Engineer: Here is the starting design, a 90-residue minibinder: NLLGKVKKIEGEIKVRKRKRKEGDKIVHSFGIKLKINGETYFFNALLYMDKKGKKPISIELVSQYSDELIEIAEDWLKENMDELVKKVLQ

Its target is the putative Se/S carrier protein-like domain-containing protein from Actinomycetota, possibly just one domain of it: MREPTVPYVVYGFGSTHDALVGERTLLEADVTTVTIPTPKGIGGLCGISLRVPWLEGADADVALLRAGCRWTARIEMLDF

Co-folded model of the target and the binder:
């Protein structure tokens, strides 16, 4: 059996404050979260973004929306 | 429209191993990879189960695609519901 591809979801934010609140929100919701430099070409105002495994993307969306933590960019990065 | 032009759909279901409780429901996060007429689409979704975690209640697709693509994905899931339930219960 071939190993599965594990794509990611990346969230960009309008400020460092929003990104840090997002990070705490996701970690408190038991969502796997990695803080990364904002990838080129995505619509974020700050230099940090949050990377989440794709299979956790629905949990991440719900957690951020319920916390009122608005992302300014959300992209799916496939096949690293 | 794309619904009238769909000639084949190939799909894969993958589930997050961890589940969570939300009120009186068990919630599973999952994804589907659909290849529709040679184009590949990825959907994030939630499966809501009863409090014992055995009976499906509803599915929520959370990906931001057109209503037409969402309908195609929903129809595919209806036809593949048994596989989804099997994967979350194993």
């Amino acid at each position: 059996m071939r190993e599965p591809t594990v794509p990611y979801v990346v969230y960009g934010f309008g400020s460092t404050h929003d990104a840090l609140v997002g990070e705490r929100t996701l970690l408190e919701a038991d969502v796997t979260t990695v803080t990364i430099p904002t990838p080129k070409g995505i619509g974020g105002l700050c230099g940090i973004s949050l990377r989440v495994p794709w299979l956790e993307g629905a949990d991440a969306d719900v957690a951020l929306l319920r916390a009122g933590c608005r992302w300014t960019a959300r992209i799916e990065m496939l096949d690293f | 429209n794309l619904l009238g032009k769909v000639k084949k759909i190939e799909g894969e279901i993958k589930v997050r191993k961890r589940k969570r409780k939300e009120g009186d429901k068990i919630v599973h996060s999952f994804g589907i990879k659909l290849k529709i007429n040679g184009e590949t689409y990825f959907f994030n979704a939630l499966l809501y189960m009863d409090k014992k975690g055995k009976k499906p209640i509803s599915i929520e697709l959370v990906s931001q695609y057109s209503d037409e693509l969402i309908e195609i994905a929903e129809d595919w899931l209806k036809e593949n519901m048994d596989e989804l339930v099997k994967k979350v219960l194993q």

How does the binder sit?

Analyst: All structures and binding effects here are computed, not measured. The binder lays its strands against the target's helical stretch from Trp54 to Arg66. Its Lys14, Phe42, Asn44 and Leu46 pack around the target's Trp54, Leu55 and Ala58, while its Arg16, Arg18, Arg20 and Glu22 form salt bridges.

Engineer: Take the binder mutations Arg16→Lys, Arg20→Asp, Phe30→Glu and Leu46→Val. Both arginines pair with the target's Asp59, Phe30 grazes its Leu55, and Leu46 rests on its Ala58. Do they weaken or strengthen binding?

Analyst: They weaken predicted binding, and the variant has no reliable placement. Putting an acid beside the target's Asp59 may be unfavorable, but the mutations cannot be judged separately.

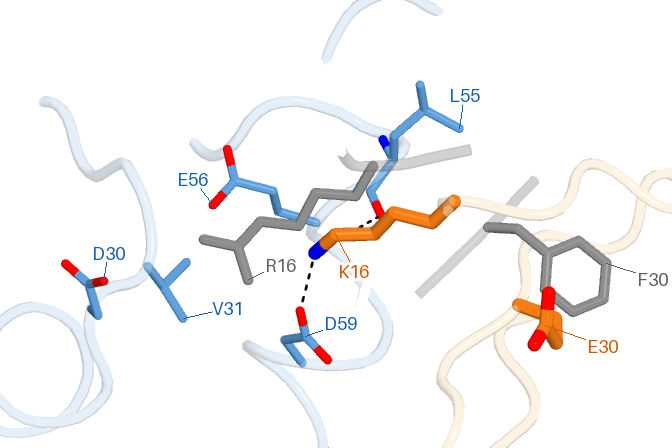
Arg16→Lys and Phe30→Glu near the target's Asp30, Leu55, Glu56 and Asp59, with old side chains gray, new ones orange and target residues blue. These views use one predicted model apiece and draw its polar contacts as dashes; the text goes by what most predictions agree on, which may be fewer bonds.

Engineer: Do Arg20→Phe, Phe30→Glu, Lys33→Arg and Phe42→Asn cost us anything? Lys33 brushes the target's Trp54, and Phe42 lies against its Trp54 and Leu78.

Analyst: Yes, predicted binding falls, and the docking is uncertain. Giving up both a salt bridge and an aromatic contact could explain it.

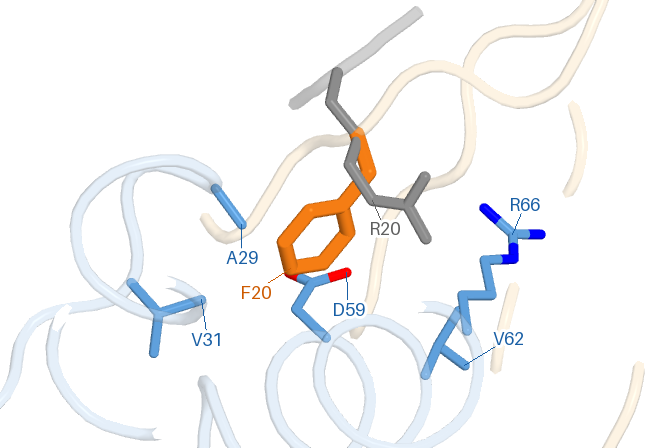
Arg20→Phe, overlaid on the earlier pose, near the target's Asp59, Val62 and Arg66.

Engineer: Do Lys14→Glu, Phe43→Arg, Leu46→Thr and Ser63→Leu hurt? Lys14 and Leu46 pack on the target's Leu55 and Ala58, while Phe43 and Ser63 skim its Trp54 and Glu76.

Analyst: Yes, they hurt predicted binding and leave the arrangement unresolved. Glu14 adds negative charge near an acidic surface and Thr46 offers less nonpolar bulk, though neither is singled out.

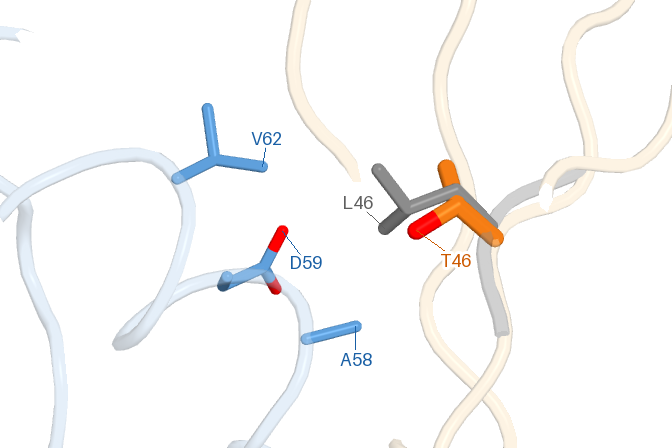
Leu46→Thr, overlaid on the earlier pose, near the target's Ala58, Asp59 and Val62.

Engineer: Arg18, in a loop, forms a salt bridge with the target's Asp30. Does the Arg18→Lys variant retain less affinity?

Analyst: No, it is predicted to hold more, and becomes the best design so far. Lys18 keeps the bridge and also packs against Asp30, while the binder's Phe42 picks up the target's Pro7. The slimmer lysine may fit more closely while supplying the same charge.

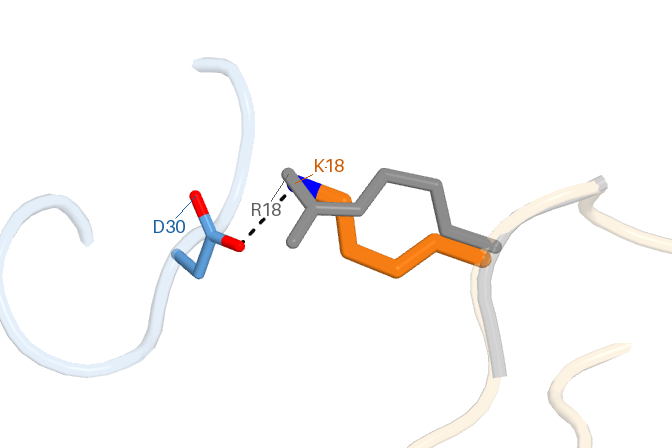
Arg18→Lys beside the target's Asp30.

Engineer: On that design, Asn44 hydrogen-bonds to the target's Trp54 backbone and Arg74, and touches its Gly57. What would you expect from Asn44→Tyr?

Analyst: Expect much weaker binding, with no credible docked structure. A bulky ring probably cannot reproduce the small amide's hydrogen bonds so close to the target's backbone.

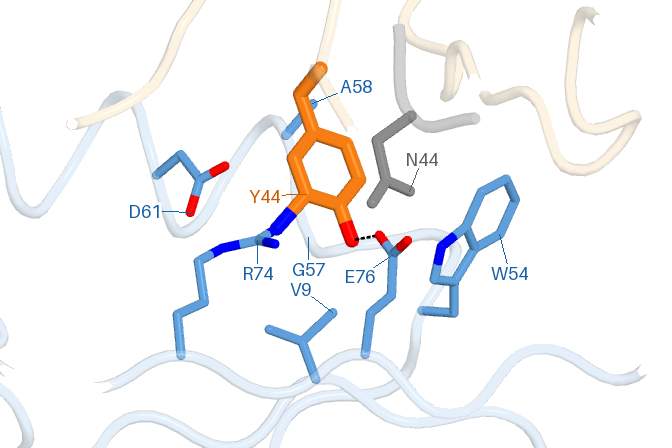
Asn44→Tyr near the target's Trp54, Gly57, Ala58 and Arg74.

Engineer: Do Arg16→Lys, Ser29→Gln, Phe43→Trp and Leu46→Trp leave affinity intact? Ser29 hydrogen-bonds to the target's Leu55 backbone, and the others touch its Glu56, Trp54 and Ala58, respectively.

Analyst: No, predicted affinity drops sharply, and the binder finds no clear position. Three side chains grow at once, so crowding is plausible.

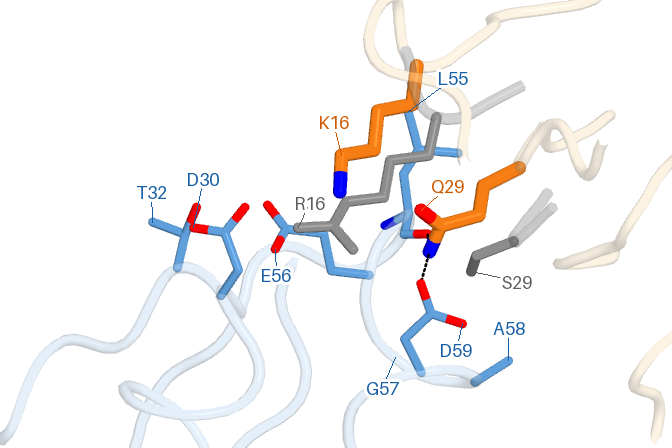
Arg16→Lys and Ser29→Gln near the target's Asp30, Leu55, Glu56 and Asp59.

Engineer: Phe42 sits against the target's Pro7 and Trp54. Does Phe42→Val weaken or strengthen binding?

Analyst: It weakens binding in the prediction. Val42 keeps Trp54 but trades Pro7 for the target's Leu78 and Phe80. The binder's Lys14 and Lys33 also meet Phe80, and its Asn44 packs on Trp54. These additions do not compensate, suggesting that the broad aromatic ring fits this patch better.

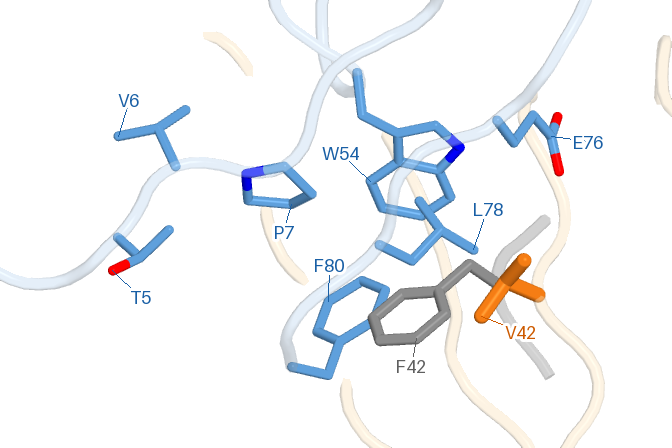
Phe42→Val among the target's Pro7, Trp54, Leu78 and Phe80.

Engineer: Glu22 pairs with the target's Arg66. Does Glu22→Lys cost us anything?

Analyst: Yes, computed binding declines, and the pose becomes doubtful. The charge reversal likely turns attraction into repulsion, with the binder's positive Arg20 already close to Arg66.

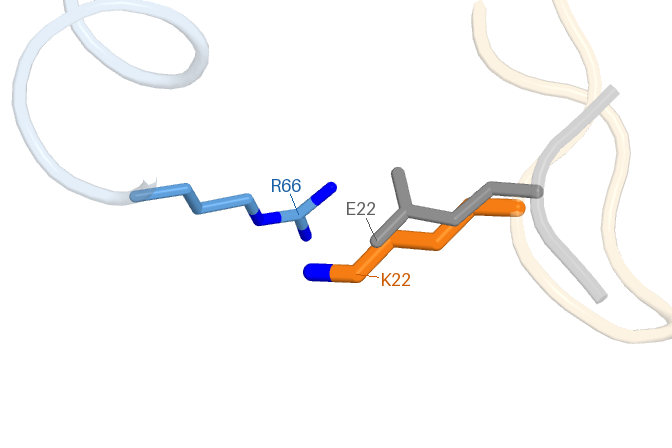
Glu22→Lys, overlaid on the earlier pose, beside the target's Arg66.

Engineer: Lys18 both touches and pairs with the target's Asp30. Does Lys18→Ile hurt?

Analyst: Yes, it hurts modelled binding, and no dependable complex emerges. Isoleucine offers bulk but no charge to complement the aspartate, which is probably the trouble.

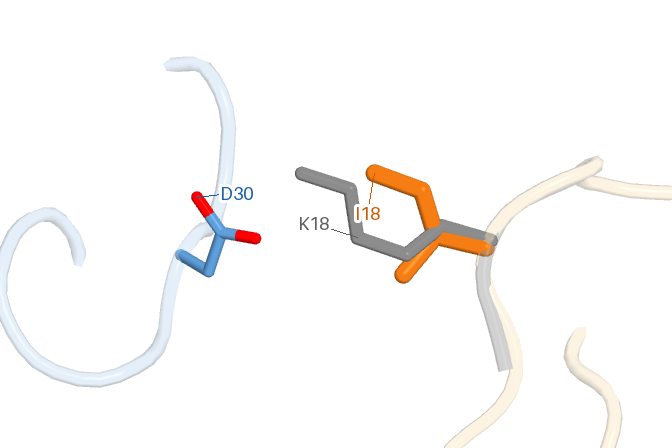
Lys18→Ile beside the target's Asp30.

Engineer: Does Lys18→Ala, at that same contact, retain less affinity than the best design so far?

Analyst: Yes, it is predicted to retain less. Ala18 makes no lasting contact. The binder's Phe42 leaves the target's Pro7 and, along with Lys14 and Lys33, meets its Phe80. With both neutral replacements behind lysine, positive charge seems to matter here.

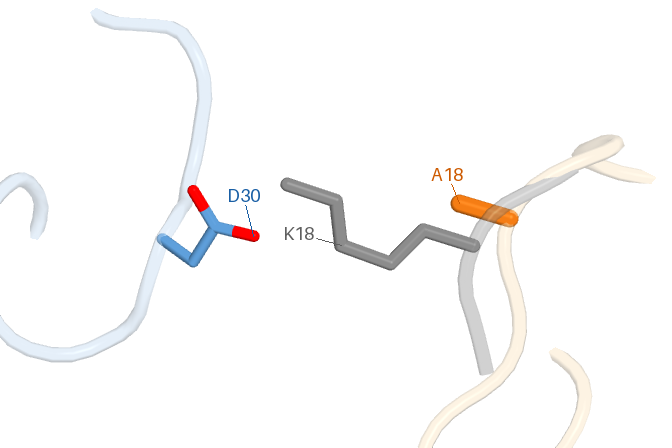
Lys18→Ala near the target's Asp30.

Engineer: Arg20 bridges to the target's Asp59 but lies near its like-charged Arg66. What would you expect from Arg20→Val?

Analyst: Expect a large loss of binding, and an unsettled pose. The bridge apparently outweighs any repulsion, and a short nonpolar side chain cannot replace it.

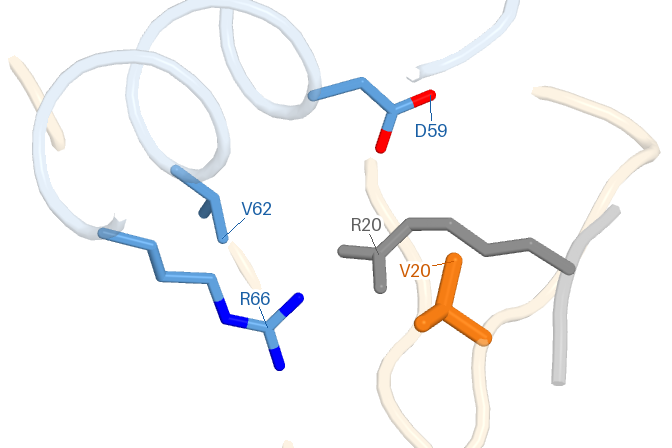
Arg20→Val near the target's Asp59, Val62 and Arg66.

Engineer: Do Lys14→Met, Glu22→Trp, Ser29→His and Phe43→Ile leave affinity intact? Lys14 and Ser29 contact the target's Leu55, Glu22 pairs with its Arg66, and Phe43 grazes its Trp54.

Analyst: No, predicted affinity falls steeply, with no trustworthy docking. Losing the Arg66 bridge and enlarging the serine are both suspects.

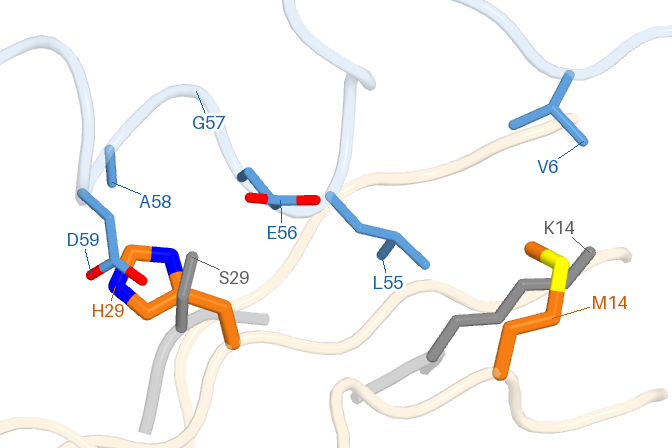
Ser29→His and Lys14→Met near the target's Val6, Leu55 and Asp59.

Engineer: Ile32 only brushes the target's Trp54. Does Ile32→Met weaken or strengthen binding?

Analyst: It strengthens predicted binding, so Met32 joins Lys18 in the best design so far. The methionine touches Trp54 just as lightly, so the contacts do not explain the gain.

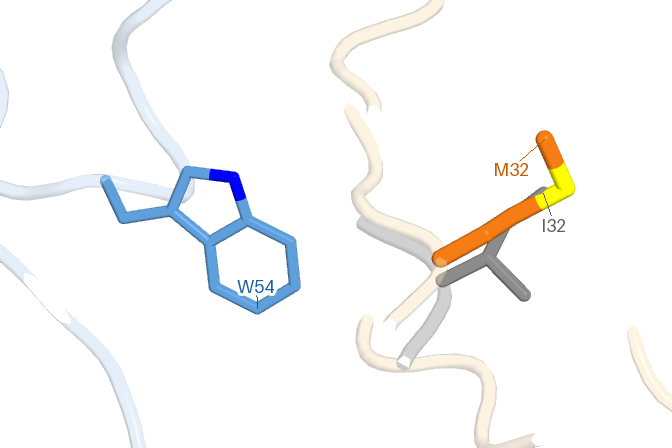
Ile32→Met near the target's Trp54.

Engineer: Next door, Gly31 makes slight contact with the target's Trp54 and Leu55. Does Gly31→Met cost us anything?

Analyst: Yes, a great deal of predicted binding is lost, and the placement is unclear. Having no side chain may be what lets the strand lie close to those residues.

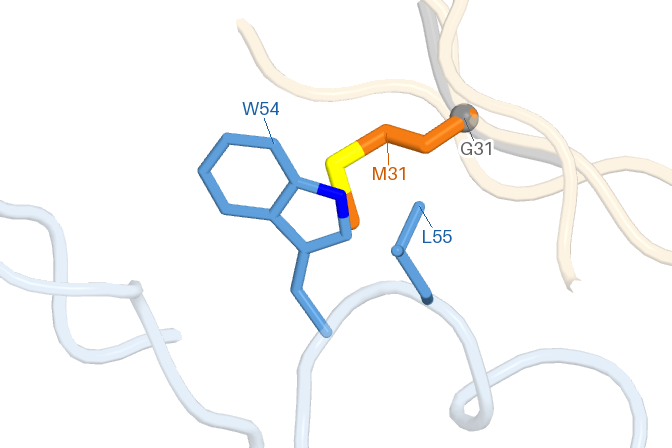
Gly31→Met near the target's Trp54 and Leu55.

Engineer: Arg16 bridges to the target's Glu56 and Asp59, hydrogen-bonds to its Asp30 backbone, and packs on its Leu55 and Glu56. Does Arg16→Lys alone hurt?

Analyst: Yes, it hurts computed binding. Lys16 keeps the Asp59 bridge and the Glu56 packing but loses the rest. Arginine's branched tip can engage several partners at once, which likely explains why a swap favored at position 18 is disfavored here.

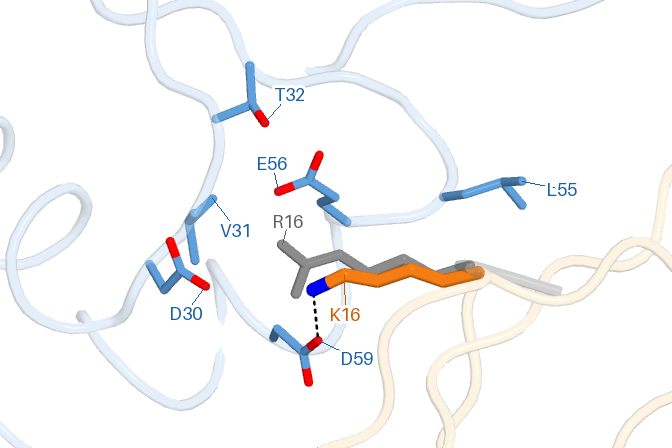
Arg16→Lys among the target's Asp30, Leu55, Glu56 and Asp59.

Engineer: Does a variant with Arg16→Pro, Glu22→Phe, Gly31→Asn and Ala45→Gly retain less affinity? Arg16 and Glu22 hold the bridges we have discussed, Gly31 borders the target's Trp54, and Ala45 skims its Ala58.

Analyst: Yes, far less is predicted, and no convincing pose remains. Positions 16, 22 and 31 have each proved sensitive to other substitutions, so several losses may combine.

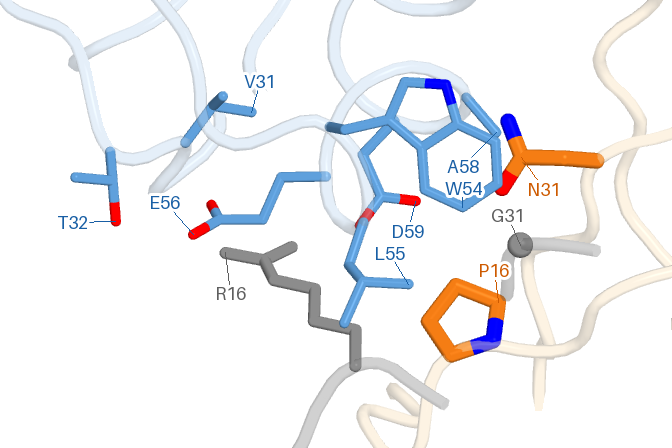
Arg16→Pro and Gly31→Asn near the target's Trp54, Leu55, Glu56 and Asp59.

Engineer: What would you expect from Lys14→Leu, Lys33→Met, Thr40→Ile and Leu46→Phe? Lys14 packs on the target's Val6 and Leu55, Lys33 grazes its Trp54, Leu46 rests on its Ala58, and Thr40 has no stable contact.

Analyst: Expect stronger binding, and all four carry into the best design so far. Leu14 lies against the target's Trp54 and Leu55, Phe46 spans its Ala58 and Val62, and Met33 brushes its Val6, while Ile40 stays clear.

The binder's Ser29 moves its hydrogen bond from the target's Leu55 backbone to Asp59, where Arg16 now packs too. Phe42 gains the target's Val6, and Asn44 leaves its Gly57 and Ala58. Better nonpolar coverage is a reasonable inference, but the credit belongs to the set.

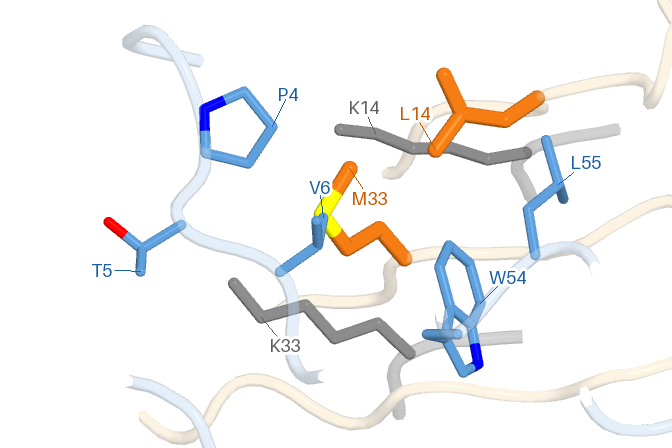
Lys14→Leu and Lys33→Met near the target's Val6, Trp54 and Leu55.

Engineer: Do Phe30→Leu, Met32→Ile, Val62→Thr and Lys78→Glu leave affinity intact? The first three lightly touch the target's Leu55, Trp54 and Ala58, respectively, and Lys78, in a binder helix, makes no persistent contact.

Analyst: Predicted affinity actually increases, and all four are kept. Their own contacts are unchanged, but the binder's Met33 now packs on the target's Trp54 and Phe46 on its Asp59, while Leu14 leaves Trp54. A subtle repacking may be responsible. Position 32 is back to isoleucine, so methionine is not required there.

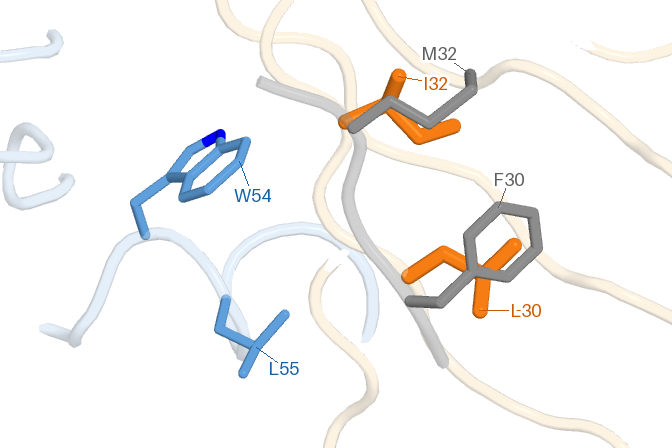
Phe30→Leu and Met32→Ile near the target's Trp54 and Leu55.

Engineer: Which design is best overall?

Analyst: That last variant, which has a confidently modelled interface and is predicted to bind far better than the start. It carries Lys14→Leu, Arg18→Lys, Phe30→Leu, Lys33→Met, Thr40→Ile, Leu46→Phe, Val62→Thr and Lys78→Glu.

Its sequence is: NLLGKVKKIEGEILVRKKKRKEGDKIVHSLGIMLKINGEIYFFNAFLYMDKKGKKPISIELTSQYSDELIEIAEDWLEENMDELVKKVLQ

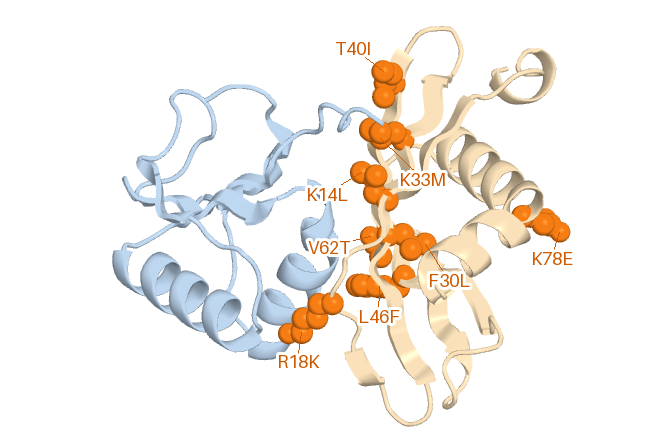
The final complex, with the target pale blue, the binder pale orange and side chains that differ from the start as orange spheres.

Engineer: So what does this target want from a binder?

Analyst: The predictions favor nonpolar packing beside well-matched charges. The binder's Phe42 covers the target's Val6, Pro7 and Trp54, and its small, polar Asn44 hydrogen-bonds to Trp54. Leu14, Met33 and Phe46 extend the packing across the target's Leu55, Trp54 and Ala58 to Val62, though their support comes only as a group.

On the charged side, they favor the binder's Arg16 for the target's Glu56, Asp59 and Asp30 backbone, Lys18 for its Asp30, Arg20 for its Asp59, and Glu22 for its Arg66. The binder's Ser29 adds a hydrogen bond to Asp59. They disfavor removing or reversing those charges, swapping Arg16 for lysine, shrinking Phe42, and adding bulk at Gly31 or Asn44.